The target is 26S proteasome non-ATPase regulatory subunit 9 from Cellia, possibly only one domain of it.

Target sequence: MITKMSREEVLSLMERKKELEAQIEQQGLVLSANRIGMNEPLVDGDGYPLSNVDVVSVRKARHAIICLQNDRKQIMQQIEKGISQVFELNQSKQQQHQEDQQRRESMEVDADGAVNTSLEPFAVVENVVSGQLAERMGIVVGDQILRVGTVTAHNFKTMNQVQTVIANTQGRNLHLVVRKATTGQQATIEVDMKSGGRLGVFMKPC

Starting binder, a nanobody, with residues numbered straight along the chain: QVQLVESGGGLVQVGGSLRLSCVVSGSSFSLYTVGWYRQAPGKRREMVADITQNYNINYAGSVKGRFTISRDNAKKTSYLQMNNVKPEDTGVYYCRLFGIGDYWGQGTQVTVSS

Computed backbone of the complex, before any changes:
Amino acid sequence: MITKMSREEVLSLMERKKELEAQIEQQGLVLSANRIGMNEPLVDGDGYPLSNVDVVSVRKARHAIICLQNDRKQIMQQIEKGISQVFELNQSKQQQHQEDQQRRESMEVDADGAVNTSLEPFAVVENVVSGQLAERMGIVVGDQILRVGTVTAHNFKTMNQVQTVIANTQGRNLHLVVRKATTGQQATIEVDMKSGGRLGVFMKPC
Amino acid sequence: QVQLVESGGGLVQVGGSLRLSCVVSGSSFSLYTVGWYRQAPGKRREMVADITQNYNINYAGSVKGRFTISRDNAKKTSYLQMNNVKPEDTGVYYCRLFGIGDYWGQGTQVTVSS
Repeated sequence: MITKMSREEVLSLMERKKELEAQIEQQGLVLSANRIGMNEPLVDGDGYPLSNVDVVSVRKARHAIICLQNDRKQIMQQIEKGISQVFELNQSKQQQHQEDQQRRESMEVDADGAVNTSLEPFAVVENVVSGQLAERMGIVVGDQILRVGTVTAHNFKTMNQVQTVIANTQGRNLHLVVRKATTGQQATIEVDMKSGGRLGVFMKPC
Repeated sequence: QVQLVESGGGLVQVGGSLRLSCVVSGSSFSLYTVGWYRQAPGKRREMVADITQNYNINYAGSVKGRFTISRDNAKKTSYLQMNNVKPEDTGVYYCRLFGIGDYWGQGTQVTVSS
């Protein structure tokens, strides 16, 4: 059984990573002081140890750096897993008062469309306001709405959720996924809300 | 991401002076040795000068007494002051930041006219 990490445990790992990075830097100072990197030969063209380099200290520092960098990679993997677990837990808390076994979505929207092909519509475009962002992005009446920011069929209850997400996305990019009425194809649309424009779309629940 | 951007290159008359700059971003600049290298057409890239993190300086024999390397850790910048330039100083001058990592700039052209 895998124990899920708490926020505090993730923060502790981040502090440990910072300590490892400090140790790597200390060892790197040995290389800098000797005018040498990780990979240069420690012998001259005749095969003798370099006379202007503390070869013993450099060999020791190179070895320590390799070990510390491997440790840092392992801790970074644990942090990334822990962040995902903390994020996943928060998503479950937000979803629990609807139901439990629906498709699971991460906060990060991947650029690979294959992961999102199982999205279900929860609303249909009823009207598009002329001259506003939705019209400019090619949204038309009849398009089916699969995602608005964090809202999907999985967690959808009312259009108030959608209105809140849109309002809270002012100054950022709004992530939309629609099924086009004209082609039946799923399209992912990033709407730039940074300039203060209105989305200008009316949706009704399916 | 570590970036090194050289500037200050150009045309200079024999016996003249030129100051090159290398601005570094995305690194702990103070932890590295900074070097200046040059490459003339048809020749191998050669070390010109370097300065360690604790300010120990080394010069190529061909530039000693004419060039001065320095660093400003607060500005993450290294300078190469080139005085009394000669035609053989013509080439592309590269900044290098090295130690635990090894990073190069894109280079800046210096042309010494006779």

Every structure and every gain, loss or tie described here was computed; none was measured in a laboratory.

The first design carried the swap T52I. Assuming the binder acquired it, the complex with the target was predicted to be less stable than that of the starting binder. T52 sits in CDR2, where it rested against R35, a positively charged residue in a loop of the target. With I52, the model could not settle on a dependable placement, so the new contacts cannot be read. One plausible reason is polarity: isoleucine is purely greasy, and it offers a charged arginine less than threonine, which has a hydroxyl group. The starting binder remained the best design so far.

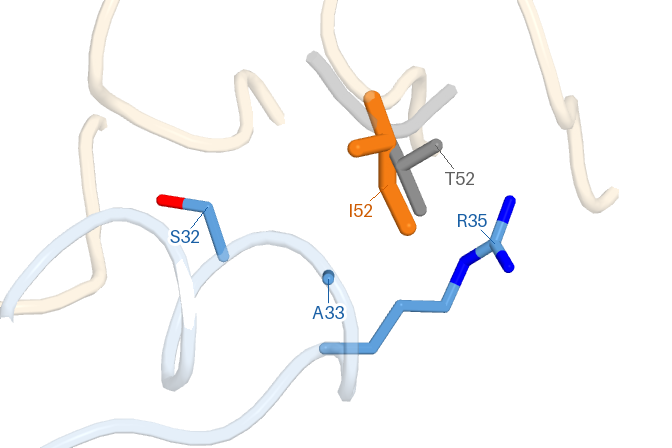
T52I in close-up, with the old side chain in gray, the new one in orange and the target's S32, A33 and R35 in blue. The close-ups each come from a single predicted structure, whose polar contacts are dashed; the description keeps to bonds found in a majority of the models.

The next design, again built on the starting binder, tested I57M. This swap probably made no difference to binding, by the model's estimate. I57 is also in CDR2, but it only grazed the target's R35, and M57 did the same. Both side chains are hydrophobic, so the swap changed little in character, and at a position with so little contact there was probably not much to gain or lose. The starting binder was kept.

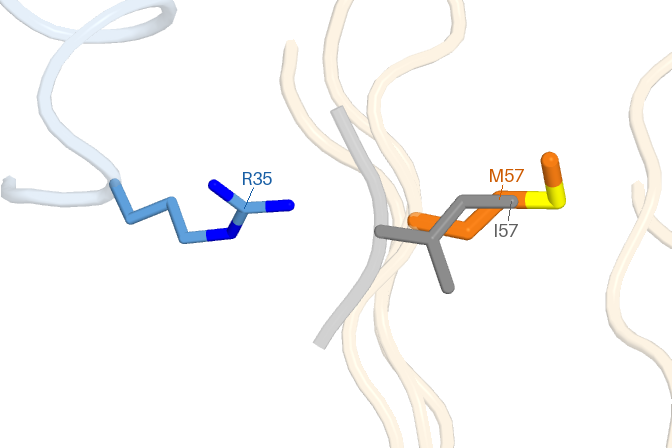
I57M in close-up, with the target's R35.

Attention then moved to CDR3, with R96W on the same starting binder. R96W was predicted to render the binder far less potent at binding the target than the best design so far. R96 formed a salt bridge with E40, a negatively charged residue in a target loop. Tryptophan carries no charge, so it cannot replace that pairing, and the model found no reliable position for it. Loss of the charge pair is the likeliest reading of this large drop. R96 stayed, and the starting binder was still the one to beat.

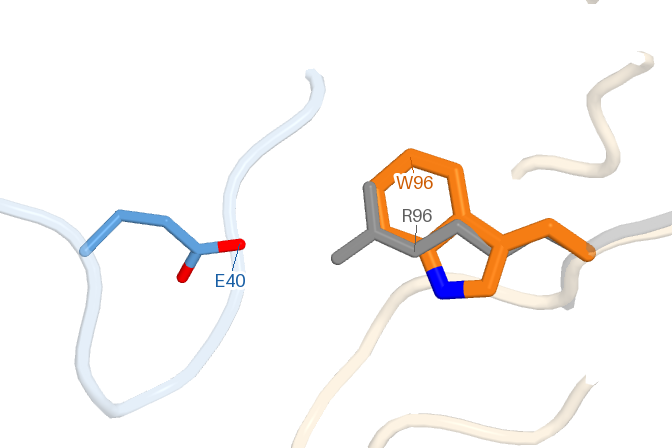
R96W in close-up, the variant laid onto the earlier design's pose, with the target's E40.

The fourth design returned to CDR1 with Y32K. Assuming the binder acquired this swap, the complex was predicted to be more stable than before. Y32 had made only slight contact with the target's S32. K32 formed a salt bridge with E25, on a target helix, and lay against L29 and S32 as well. The attraction between a positive lysine and a negative glutamate probably helped.

The neighborhood shifted too. The backbone of T33 gained a hydrogen bond to the target's S32, as did that of F98, and D50 now lay against R35. In exchange, L31 gave up its packing on E25 and its backbone hydrogen bond to S32, while Q53 lost its contact with L29. The gain therefore cannot be credited to the salt bridge alone. The binder with K32 became the best design so far, and the next swaps were made on it.

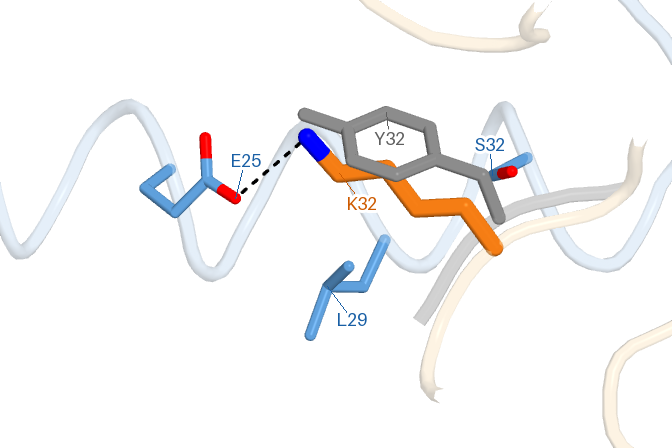
Y32K in close-up, the old binder laid onto the new pose, with the target's E25, L29 and S32.

F98I came next, in CDR3. It probably impaired binding badly, according to the prediction. F98 lay against S32, R35 and I36 of the target, and its backbone formed a hydrogen bond to S32. I98 kept the backbone bond and still touched R35 and I36, but its packing on S32 was gone. Changes also appeared at a distance: K32 lost its salt bridge with E25 and its contacts with L29 and S32, though L31 regained contact with E25. Isoleucine is smaller than phenylalanine and has no aromatic ring, so it may have filled this site poorly. F98 was retained, along with the rest of the K32 binder.

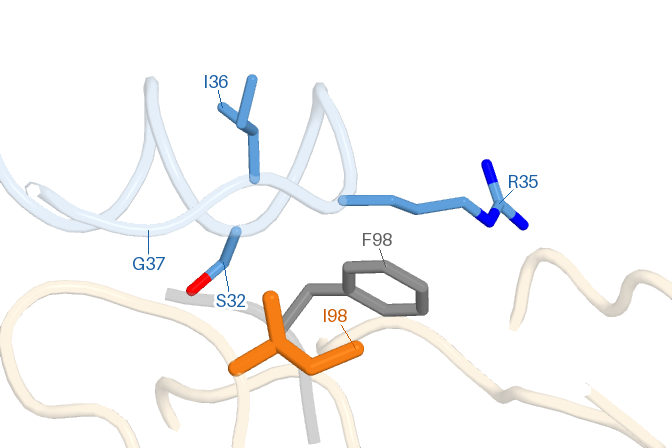
F98I in close-up, with the target's S32, R35, I36 and G37.

S28R put a positive charge into CDR1, near the target's E25. This swap was predicted to render the binder about as potent at binding the target as the best design so far. S28 had only brushed against E25, and R28 did no more. Opposite charges can attract, but here the model showed no salt bridge, which may be why the added charge brought no benefit. The K32 binder went forward without the swap.

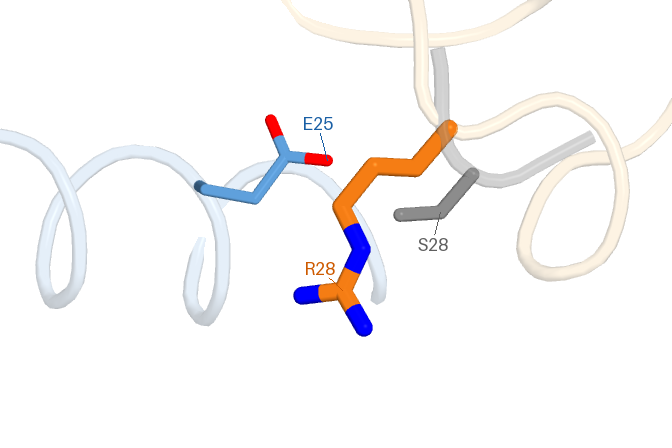
S28R in close-up, with the target's E25.

N58D brought a negative charge to CDR2. Assuming the binder acquired it, the complex was predicted to be about as stable as before. N58 had made slight contact with the target's R35, whereas D58 formed a salt bridge with it. On paper that looks like an improvement, yet the prediction did not move. R35 was already paired with D50, so a second negative partner may have added little. The lesson is that a new contact in a model is not automatically a better binder. N58 stayed in the best design so far.

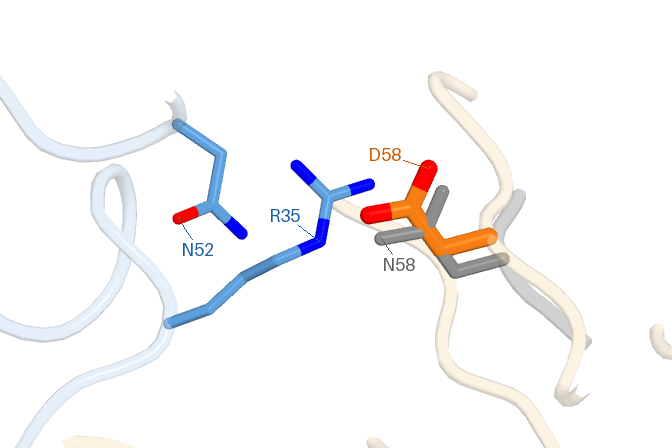
N58D in close-up, with the target's R35 and N52.

The following design tried G99Q, in the middle of CDR3. It probably impaired binding, in the model's view. G99 lightly touched a broad patch of the target: G28, L31 and S32 on the helix, and I36, G37 and M38 in the loop. Q99 held no steady contact with any of them. Glycine has no side chain beyond a hydrogen, so the likely problem is that glutamine's bulk did not suit a place where the binder ran close to the target. G99 was kept.

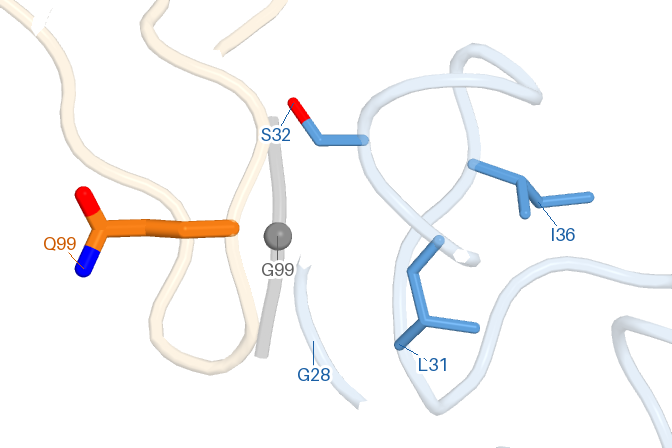
G99Q in close-up, with the target's G28, L31, S32 and I36.

T33K, in CDR1, was then tested on the K32 binder. It was predicted to render the binder far less potent at binding the target than the best design so far. T33 was bonded to the target's S32 twice: its own backbone made one hydrogen bond to S32, and its side chain made another to the backbone of S32. For K33, the model gave no trustworthy placement. Lysine is much longer than threonine and charged, and probably could not take over the role of a small polar side chain here. The K32 binder stood unchanged.

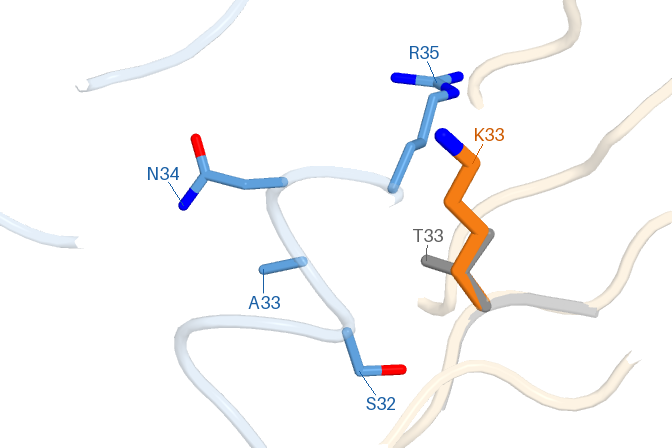
T33K in close-up, the variant laid onto the earlier design's pose, with the target's S32, A33, N34 and R35.

T33V asked a finer question at the same position. Assuming the binder acquired it, the complex was predicted to be less stable. Valine is close to threonine in size but lacks the hydroxyl. V33 still lay against the target's S32, but both hydrogen bonds were gone. K32 also lost its salt bridge with E25 and its packing on L29 and S32, while L31 regained contact with E25 and a backbone hydrogen bond to S32, and Q53 came to rest on S32. Since the size barely changed, the missing hydroxyl is a reasonable suspect, though the shifts around it may have contributed. T33 remained in place.

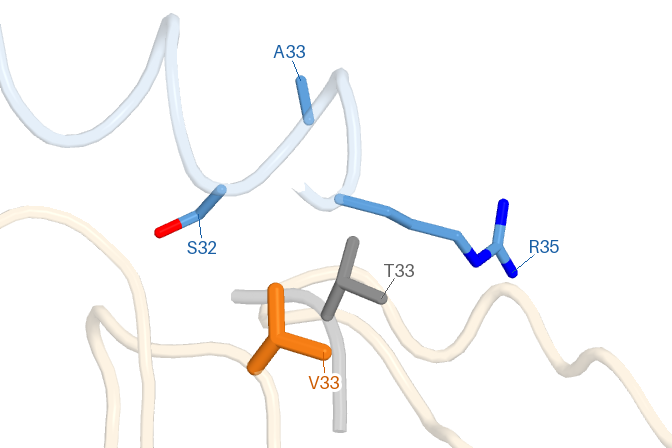
T33V in close-up, with the target's S32, A33 and R35.

D50A removed a charge from CDR2. It probably impaired binding severely, by the model's reckoning. D50 both lay against the target's R35 and formed a salt bridge with it. A50 still touched R35, but an uncharged alanine cannot form the salt bridge. Nearby, N56 lost its backbone hydrogen bond to R35, L31 its contact with L29, and K32 its contact with S32. The lost charge pair is the most direct explanation. D50 was kept in the best design so far.

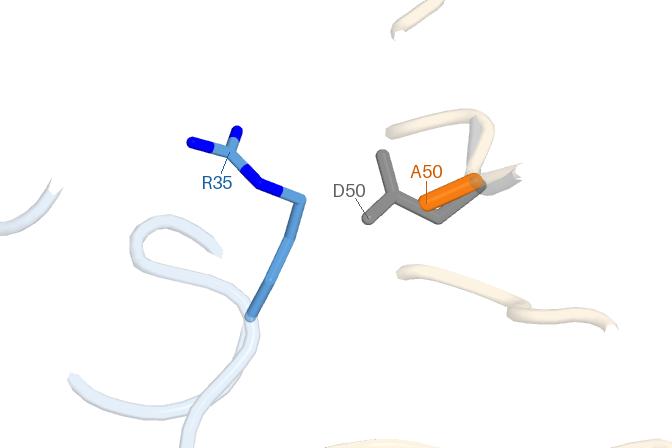
D50A in close-up, the old binder laid onto the new pose, with the target's R35.

N56Q lengthened another CDR2 side chain. It was predicted to render the binder about as potent at binding the target as the best design so far. N56 held the target's R35 with two hydrogen bonds, one from its backbone and one from its side chain. Q56 kept the backbone bond and lost the other. Because the surviving bond does not depend on the side chain, it may have been enough to hold the prediction level. With no advantage shown, N56 was left as it was.

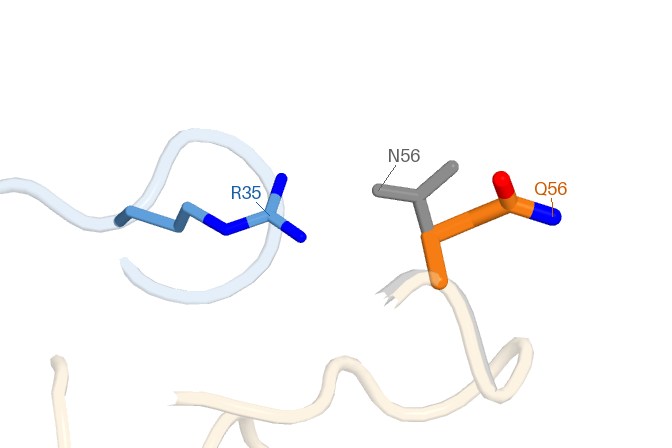
N56Q in close-up, the old binder laid onto the new pose, with the target's R35.

The next swap, I100P, was in CDR3. Assuming the binder acquired it, the complex was predicted to be more stable than that of the K32 binder. I100 lay against I24, G28 and I65, all on target helices, and P100 touched the same three. Elsewhere, T33 gained a hydrogen bond to the side chain of S32, while L31 lost its contact with L29, K32 its contact with S32, and F98 its backbone hydrogen bond to S32. These contacts do not clearly explain the gain. Proline is more rigid than isoleucine, which may have helped hold the loop in shape, but that is only a possibility. The binder with both K32 and P100 became the best design so far.

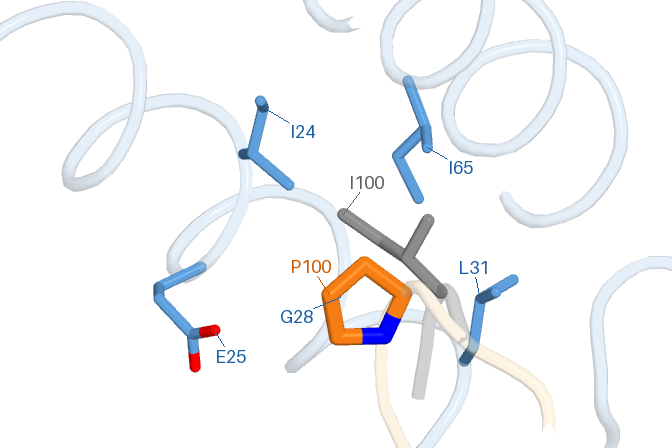
I100P in close-up, the old binder laid onto the new pose, with the target's I24, E25, G28, L31 and I65.

P100F tested a large aromatic residue at that position. It probably impaired binding, the model indicated. F100 kept contact with the target's I24 and I65, but traded G28 for M38 and Q69. L31 again lay against L29, K32 touched S32, and the backbone of F98 regained its hydrogen bond to S32, while T33 lost the extra bond to the side chain of S32. More contacts did not mean a better prediction. Phenylalanine is much bulkier than proline and may have fitted the site less well. P100 was retained.

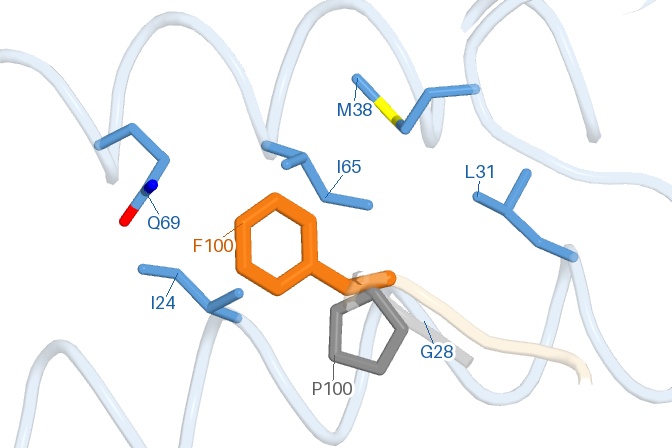
P100F in close-up, the old binder laid onto the new pose, with the target's I24, G28, L31, M38, I65 and Q69.

F98W went back to the aromatic residue in CDR3, now in the binder with K32 and P100. It was predicted to render the binder far less potent at binding the target than the best design so far. F98 lay against S32, R35 and I36, but no dependable placement emerged for W98. Tryptophan is aromatic too, so aromaticity alone was not enough, and its larger size is the probable difficulty. F98 held its place.

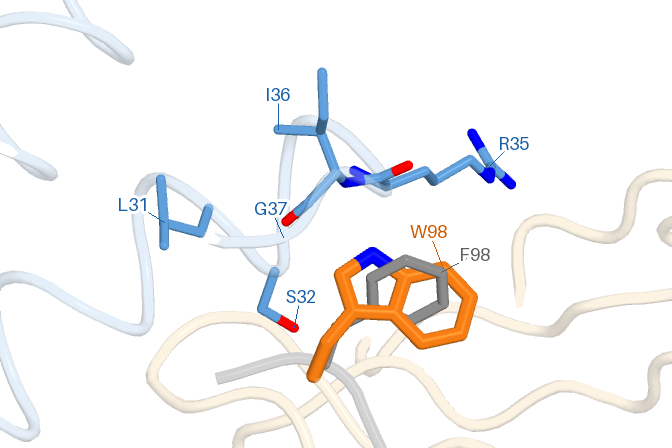
F98W in close-up, the variant laid onto the earlier design's pose, with the target's L31, S32, R35, I36 and G37.

F98E put a negative charge at the same position. Assuming the binder acquired it, the complex was predicted to be far less stable. The model again gave no reliable placement, so no new contact with the target's R35 can be claimed, despite the opposite charges. Glutamate lacks the hydrophobic ring that F98 set against S32, R35 and I36, and that loss probably outweighed any attraction. The binder with K32 and P100 was carried forward unchanged.

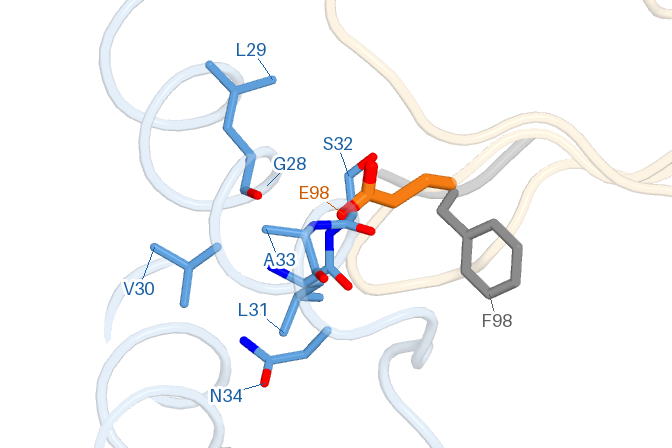
F98E in close-up, the variant laid onto the earlier design's pose, with the target's G28, L29, V30, L31, S32, A33 and N34.

The best design overall was therefore the starting binder with Y32K and I100P, predicted to bind far better than the start, with moderate confidence in its modelled interface.

Final binder sequence: QVQLVESGGGLVQVGGSLRLSCVVSGSSFSLKTVGWYRQAPGKRREMVADITQNYNINYAGSVKGRFTISRDNAKKTSYLQMNNVKPEDTGVYYCRLFGPGDYWGQGTQVTVSS

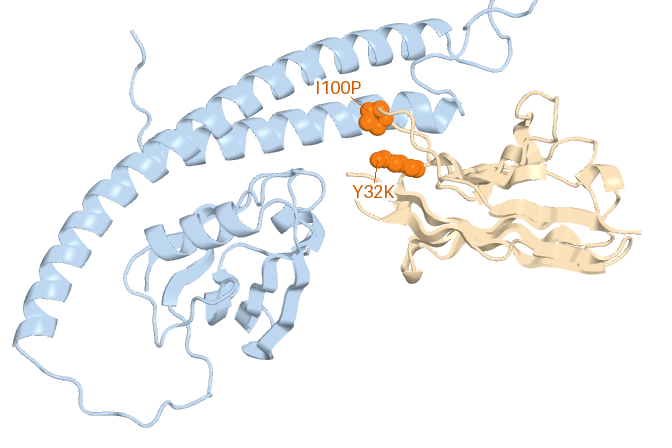
The whole final complex, with the target in pale blue, the binder in pale orange and the side chains that differ from the start shown as orange spheres.

What does this target want from a binder? The predictions favor charges placed opposite its own. D50 should stay negative to pair with the target's R35, and R96 positive to pair with E40; the uncharged replacements tried there were predicted to be far worse. A lysine at 32 is favored, probably in part for its reach to E25, although other contacts shifted with it.

Around the target's S32, position 33 needs a small side chain that can hydrogen-bond. Threonine did this, valine matched its size without the hydroxyl, and lysine was too different altogether. Position 98 favors phenylalanine: isoleucine, tryptophan and glutamate all brought large predicted losses, which suggests a site particular about both size and hydrophobic character. Glycine suits position 99, where glutamine's bulk was disfavored. At position 100, compact proline was preferred to both isoleucine and phenylalanine, for reasons the contacts leave open. Threonine is the safer choice at 52, where only isoleucine was tried.

Positions 28, 56, 57 and 58 tolerated the single swap each received, so they may be places to adjust other properties, with fresh predictions each time. The main things to avoid are removing a charge that already has a partner, adding bulk where CDR3 runs close to the target, and assuming that an extra contact must mean stronger binding.